Minibinder design against an Oceanobacillus RNA 2',3'-cyclic phosphodiesterase

The target is an RNA 2',3'-cyclic phosphodiesterase from Oceanobacillus. Its binding site consists of strands bearing aromatic and polar side chains, bordered by loops rich in arginine and lysine.

Target sequence: MGNHYFIAVPLPDPIKQDLSRLQAKLKENLTYKQWPVSEDFHITLKFFGDLSDNKVHQLKEHLPEIQKQLAFSINVGKIGFFGDSKRPRVLWSGVEKTESLQSLYSAVEEIASACGIVKENRPYRPHITIAKNWLGEAKGEQIEQLAHMHNEQQIMKVDRIVLYQIFPQQRPKYHPVATFELKGDGDTGSAD

Starting design, a helical minibinder of 81 residues: MEELREELIELYNSSDEEEVDKRFNQILNDGKYSVSEIISVILENISLDSEDKKYLMTLKKQGEKGKDALKKFFHSLIYDA

Structure prediction before any mutation:
Amino acid sequence: MGNHYFIAVPLPDPIKQDLSRLQAKLKENLTYKQWPVSEDFHITLKFFGDLSDNKVHQLKEHLPEIQKQLAFSINVGKIGFFGDSKRPRVLWSGVEKTESLQSLYSAVEEIASACGIVKENRPYRPHITIAKNWLGEAKGEQIEQLAHMHNEQQIMKVDRIVLYQIFPQQRPKYHPVATFELKGDGDTGSAD
Amino acid sequence: MEELREELIELYNSSDEEEVDKRFNQILNDGKYSVSEIISVILENISLDSEDKKYLMTLKKQGEKGKDALKKFFHSLIYDA
């Protein structure tokens, strides 16, 4: 069963719709094993993998501490990839790593650490996966050409984080378990 | 080593992340291959960018002490953390 969890920023519907349209265009020329459905698009903050029910409970108890963070905006867009440039393992839409996003990431790491979960040692690389597990022939120039054709960015608001459970045999496969709202601009700016 | 290579490539390309997690954990714990050997096969056969390669080289130097970190790393490749 799905005992795997992660924390992520969900995307607003207009961004998900744009990413789905981008996927449709990319599928014309590229073959990947997995193309996330619209409901599964996200920006990962921390991947946990397998967690016991007790750890999930502890996370749910401590994650409300994130709600003191102020909501903020980021730029998303521009095609990039992880892996060999001739056979990229993952295609993604870019995510600007602002000071606020880095702070949110770090806060999640600290909360998880307080629950006994080991911190990530690698640098944070925020992104939105749009395809994974390359199946095509190596054609590095196709990826470069597609990146040039699809380099626009959009602004999105980061106003909450979600603890997701993974059900690998379902579509969509990422199911919200708990949602934590950040402080809105109205909470600090207009309500004296 | 050919058996390890084939199994790791199959796991890397699988869409069943939960089964991959189970099978990779078995590879790590059955004693047939050292952590260093597993890392070497990953480096030689799986599509990685330079940051991930550098990280794996760091884990390789840790020997068996790097087992838990290797487990987390492989899971993140599959789940795209």

Every structure and outcome here comes from comparing computed models of the complex, and none is measured. Each trial applies one or more swaps to the reference, meaning the best design so far.

Trial 1. F73L+D80Q vs. the starting reference: predicted weaker. In the reference, binder F73 in helix 5 rests against target R122. Binder D80, in the tail, touches target V90 and T129 and hydrogen-bonds to H127 and T129. The variant cannot be placed reliably, so its contacts are unknown and neither swap can be blamed alone. Both are dropped.

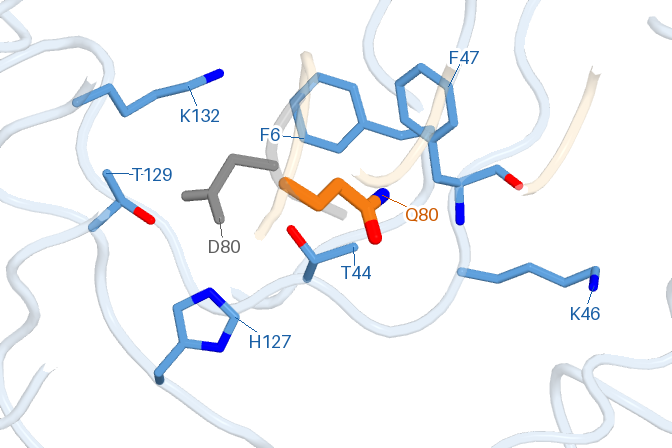
D80Q near target H127, T129 and K132, with the old side chain gray, the new one orange and target residues blue. These views use one predicted model apiece and draw its polar contacts as dashes; the description keeps to bonds found in a majority of the models.

Trial 2. As for D80L, the binder is predicted to end up binding worse. Leucine cannot make the aspartate's side-chain hydrogen bonds to target H127 and T129, which may matter in this design. The modelled placement is too uncertain to check that explanation, and the starting design remains the reference.

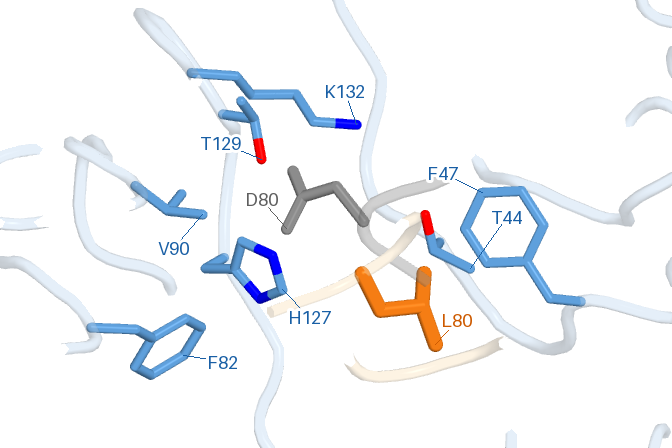
D80L with target V90, H127, T129 and K132.

Trial 3. With E51V, the modelled complex seems more tightly bound. The glutamate in binder helix 4 only grazes target R125, whereas valine sits against both P123 and R125. A compact nonpolar group probably suits the proline ring and the arginine's hydrocarbon stem better than an acid that forms no salt bridge. E51V is carried forward.

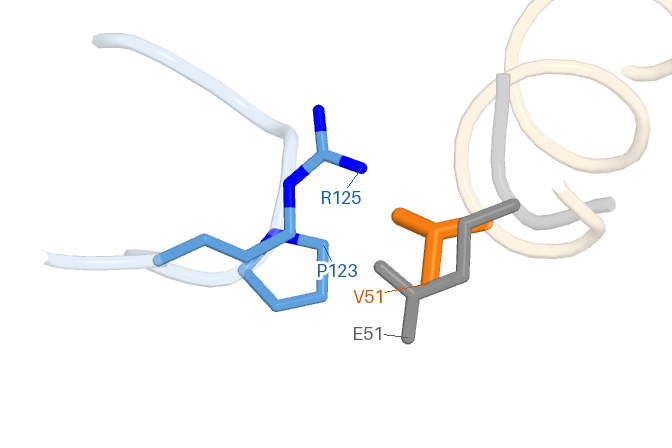
E51V beside target P123 and R125.

Trial 4. K72N+Y79F vs. the reference: weaker in the prediction. Both swaps lie in helix 5. Binder position 72 trades a faint contact with target V118 for one with F48. Binder F79 keeps a backbone hydrogen bond to target K132 but loses the tyrosine's hydrogen bond to H4 and its packing against H4, F47 and I166. Binder E17 also loses its salt bridge to target K132. The missing hydroxyl is a plausible cause, though not isolated, and neither swap is kept.

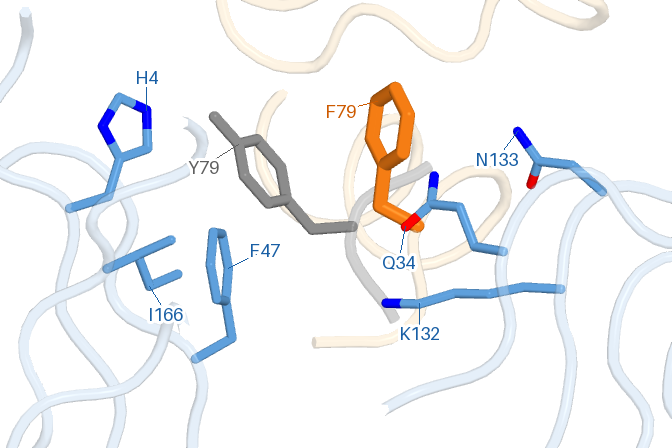
Y79F among target H4, F47, K132 and I166.

Trial 5. As for S47K, the binder is expected to bind better. The serine, in a binder loop, already touches target D84. Lysine keeps that contact and adds a salt bridge, likely benefiting from an acidic spot in a largely basic site. S47K joins the reference.

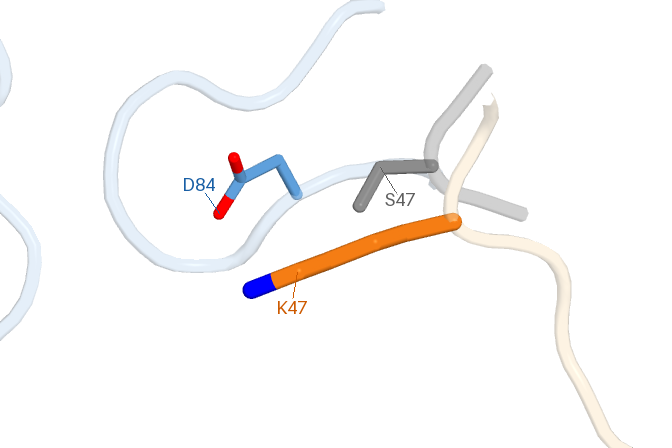
S47K next to target D84.

Trial 6. With S15Q, the computed complex seems far more loosely bound. The binder's loop serine nestles against target K33, Q34 and N133. Glutamine gains a hydrogen bond to K33 but leaves the other two, and binder S14 loses its backbone hydrogen bond to target N133. The longer side chain may push this loop out of its close fit. Serine stays.

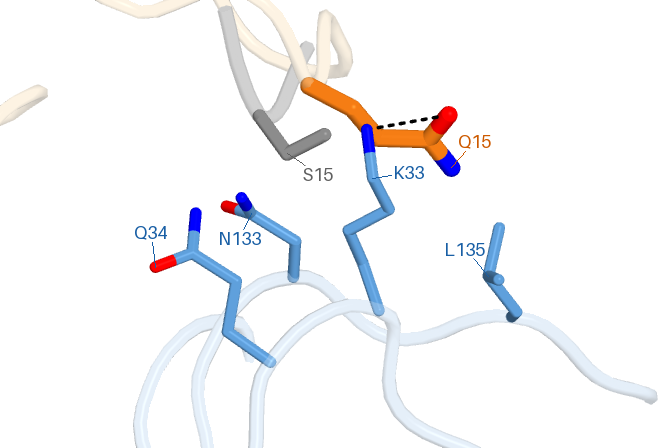
S15Q with target K33, Q34 and N133.

Trial 7. D52E vs. the reference: predicted much weaker. The aspartate in binder helix 4 forms salt bridges with target R122 and R125, while glutamate pairs with R89 and R125. Farther away, binder Y12, S14 and S15 lose contacts, and binder K72 comes near the like charge of target K46. One extra methylene appears enough to shift how the binder sits, so the swap is discarded.

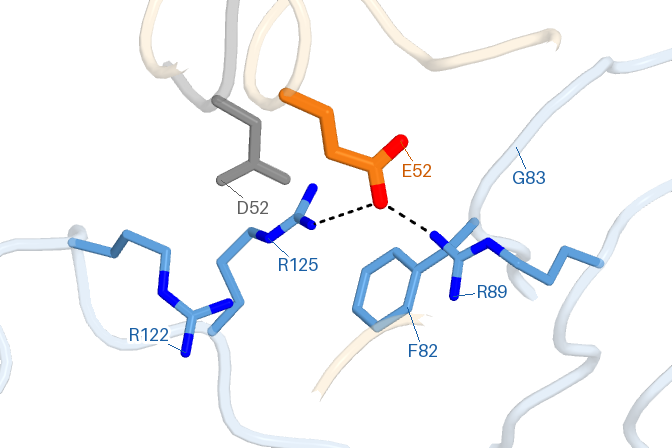
D52E among target R89, R122 and R125.

Trial 8. As for D49S+S76Q, the binder ends up binding worse in the model. At binder loop position 49, a salt bridge to target R125 becomes a hydrogen bond. In helix 5, binder Q76 keeps the serine's hydrogen bond to target R122 and adds packing against F47. The lost charge pair may outweigh that addition, though the two effects are not separated. The reference is unchanged.

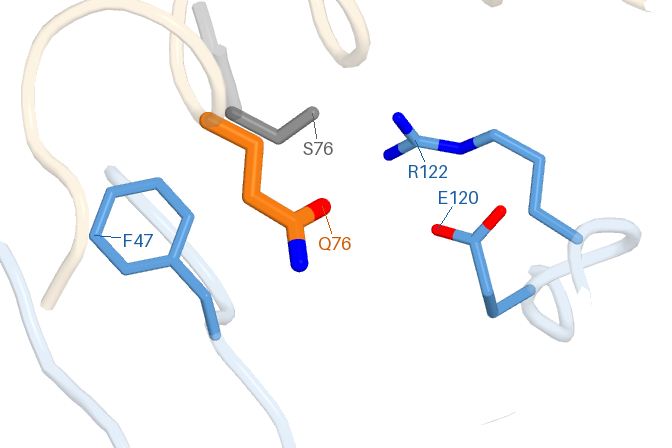
S76Q with target F47, E120 and R122.

Trial 9. With E17D+K47N+H75A, the predicted complex seems more tightly bound. Binder N47 gives up the salt bridge to target D84 but lies against G83, D84 and R89, hydrogen-bonds to the backbone of D84 and R87, and makes a backbone hydrogen bond with R89. Binder D17 in helix 2 keeps the salt bridge to target K173 and loses the one to K132. Binder A75 in helix 5 retains contact with target F47 but not H4 or G49. Elsewhere the contacts rearrange, with binder D16 reaching target Q169 and binder S15 leaving target Q34. The asparagine's fit to the target loop could explain the gain, but no swap is isolated here. All three are carried forward.

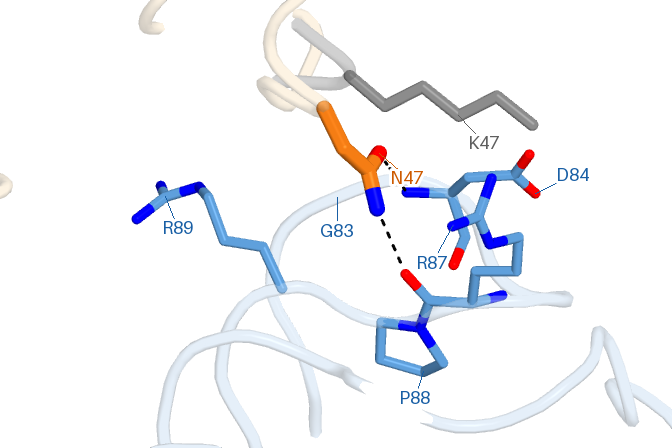
K47N near target G83, D84, R87 and R89, with the old binder laid onto the new pose.

Trial 10. D16Q+L48Q+Y55H vs. the reference: computed to be weaker. In the binder's loops, Q16 loses the hydrogen bond to target Q169, and Q48 loses a light touch on target G83 and R89. Binder H55 in helix 4 leans on target R122 as tyrosine does, while binder N47 stops packing against target R89. Any of these changes could contribute, and none is kept.

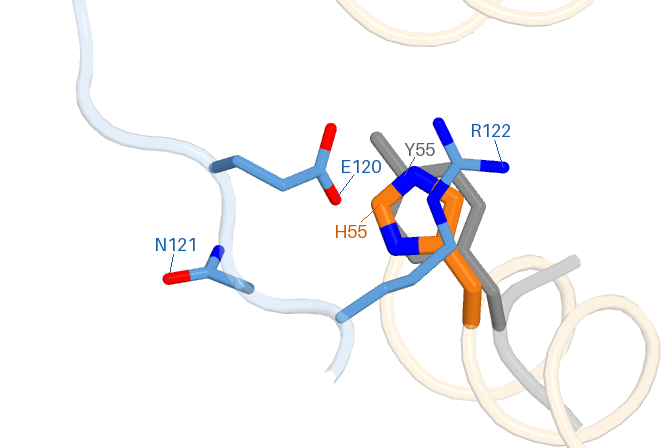
Y55H beside target E120, N121 and R122.

Trial 11. As for D21V, the binder ends up with better predicted binding. The aspartate in binder helix 2 hydrogen-bonds to target H4, which valine hardly reaches, so the contacts do not explain the gain. Possibly the bond does not repay the cost of drawing a charge away from water. D21V enters the reference.

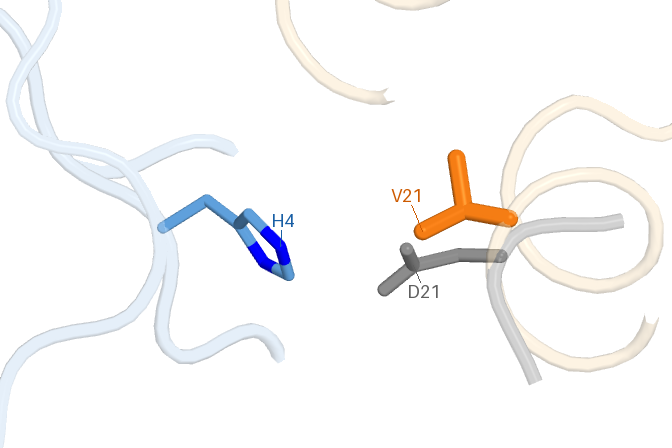
D21V next to target H4.

Trial 12. With D52Y+I78F+D80W, the modelled complex seems far more loosely bound. In the reference, binder D52 pairs with target R89, R122 and R125, binder I78 in helix 5 has a backbone hydrogen bond to target K132, and binder D80 hydrogen-bonds to target T129. The variant has no dependable placement. Losing two acids and adding three bulky rings could upset both charge and shape, and the set is dropped.

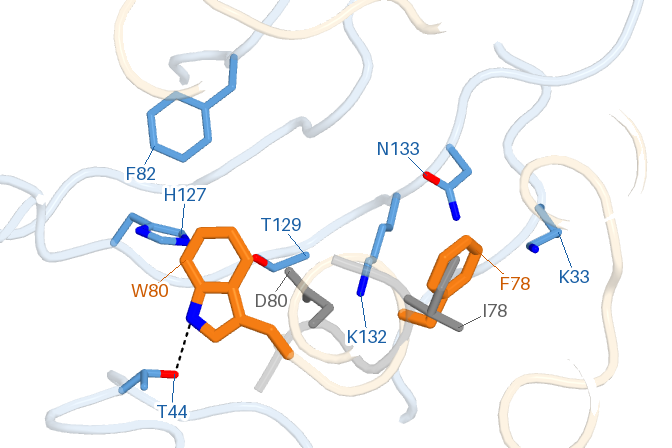
I78F+D80W with target K33, H127, T129 and K132.

Trial 13. V21N+V51T vs. the reference: expected to be weaker. Binder position 21 only brushes target H4 with either side chain. Binder V51 rests against target R122, P123 and R125, of which threonine retains only R125. Replacing a methyl with a hydroxyl probably suits this patch poorly, although V21N may share the responsibility. Both valines stay.

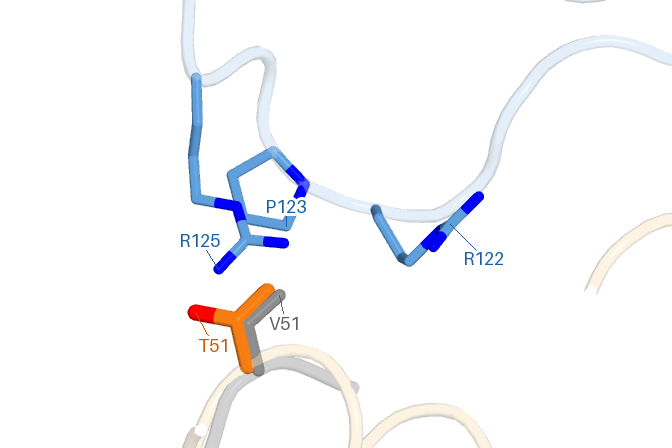
V51T beside target R122, P123 and R125.

Trial 14. As for K72E, the binder is predicted to bind worse. The lysine in binder helix 5 lies along target F47 and F48, despite the nearby positive charge of target K46. Glutamate removes that repulsion but scarcely meets either phenylalanine. Packing by the lysine's long stem seems to matter more than the charge mismatch, and K72 is retained.

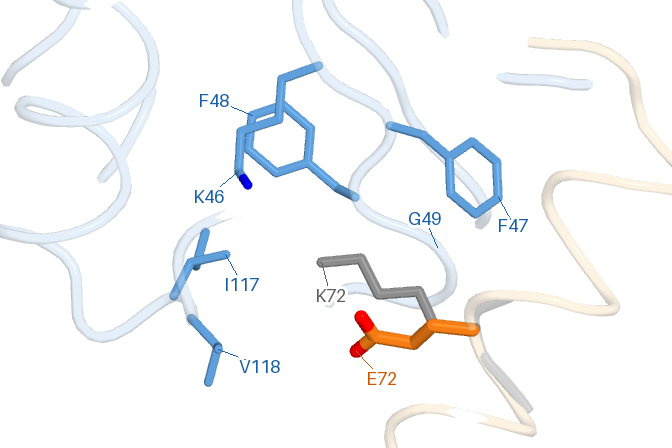
K72E with target K46, F47 and F48.

Trial 15. With S76Q+D80L, the computed complex seems more tightly bound. Binder Q76 keeps contact with target F47 and adds a hydrogen bond to R122, which serine lacks in this reference. Binder L80 gives up the hydrogen bond to target T129, settles among F6, T44, F47 and Y174, and makes a backbone hydrogen bond to K132. Binder A81 moves from target F6 and F47 to T129, so the tail seems to rearrange to put leucine in the aromatic pocket. Each swap also appears in a losing variant (trials 2 and 8), and the difference may lie in their pairing, the intervening changes or, for Q76, the absence of D49S. Both are carried forward.

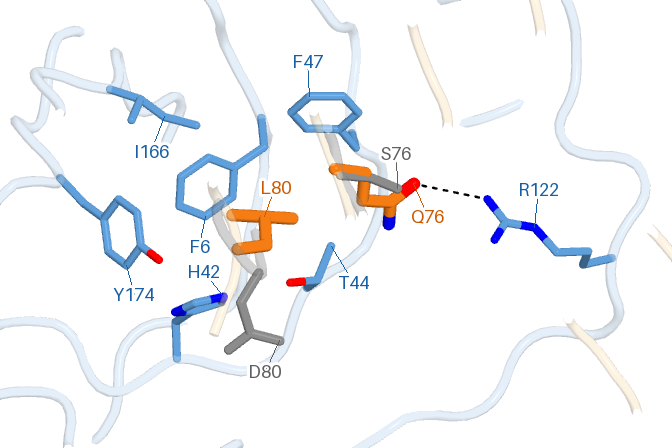
S76Q+D80L among target F6, T44, F47, R122 and Y174.

Trial 16. L77V vs. the reference: about equivalent in the prediction. Either residue in binder helix 5 makes a backbone hydrogen bond to target K132, which probably explains why shortening the side chain matters little. The reference keeps leucine.

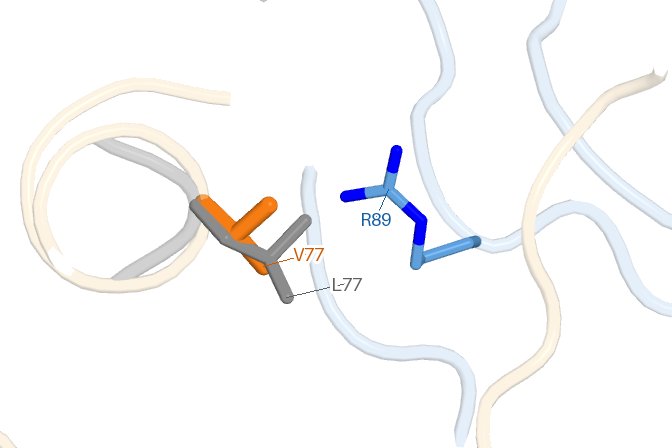
L77V near target R89.

Trial 17. As for L11I+S15D, the binder is expected to bind about as well as before. Binder position 11 in helix 1 has no lasting target contact in either form, and position 15 only skims target K33 in both. The serine is less engaged here than in trial 6, and aspartate is shorter than glutamine, so either difference may explain the tolerance. Neither swap is adopted.

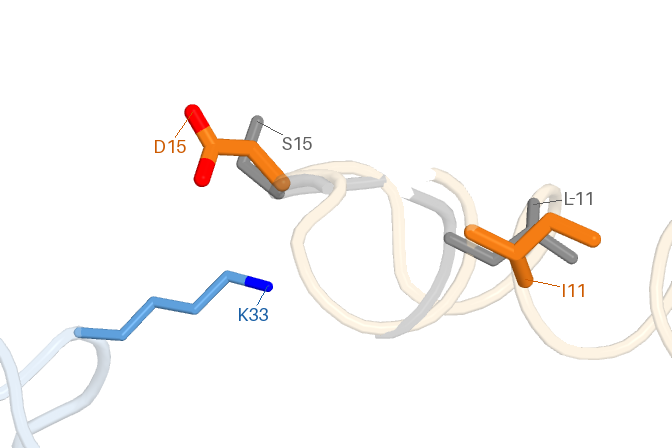
L11I+S15D with target K33.

Trial 18. With D17E, the modelled complex seems about as tightly bound. Both acids in binder helix 2 hydrogen-bond to target Q34 and form a salt bridge with K173. Length appears unimportant here, suggesting that E17D is not the main source of the gain in trial 9. D17 stays.

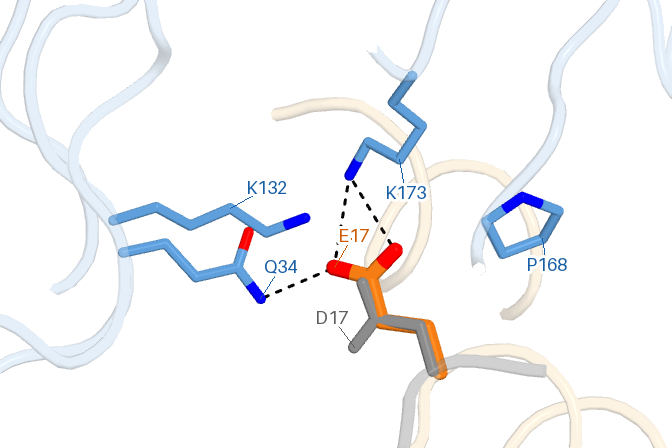
D17E among target Q34, K132, P168 and K173.

The best design overall is that of trial 15, which carries E17D+D21V+S47N+E51V+H75A+S76Q+D80L. It is predicted to bind far better than the starting design, and its interface is modelled with confidence.

Final sequence: MEELREELIELYNSSDDEEVVKRFNQILNDGKYSVSEIISVILENINLDSVDKKYLMTLKKQGEKGKDALKKFFAQLIYLA

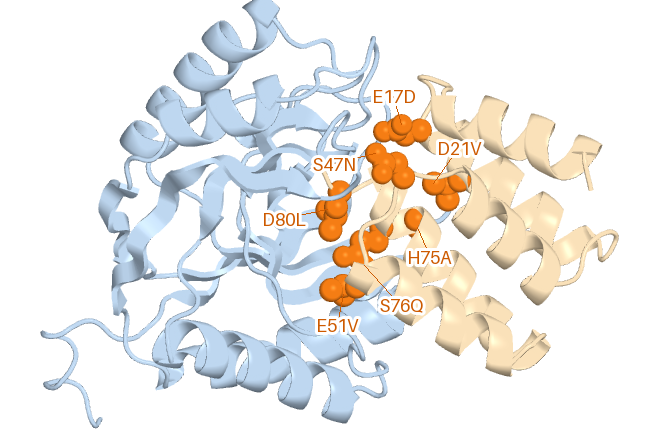
The whole final complex, with the target pale blue, the binder pale orange and side chains that differ from the start as orange spheres.

Against this target, the predictions favor short acids facing the arginine cluster, with nonpolar support alongside. Binder D52 pairs with target R89, R122 and R125, and binder D49 with target R125. Between them, binder position 51 does best with a small hydrophobic residue against target P123. At binder position 47, lysine improves on serine, while the best design uses an asparagine that bonds to the backbone of the target loop around D84.

On the strands, the predictions favor packing by helix 5 and the tail. Binder Y79 meets target H4 and I166, and binder K72 lies along target F47 and F48. Binder L80 occupies the pocket of target F6, T44, F47 and Y174, though its benefit appears only alongside binder Q76 and the earlier swaps. In helix 2, binder position 17 accepts either acid opposite target K173, and position 21 prefers valine to aspartate.

The predictions argue most clearly against lengthening binder D52, placing glutamine at position 15 when that loop fits closely, and reversing the charge at position 72. On the less certain evidence of combined swaps, they also favor keeping the binder's Y79 hydroxyl and D49 charge, leaving position 51 nonpolar, and avoiding bulky aromatics together at positions 52, 78 and 80.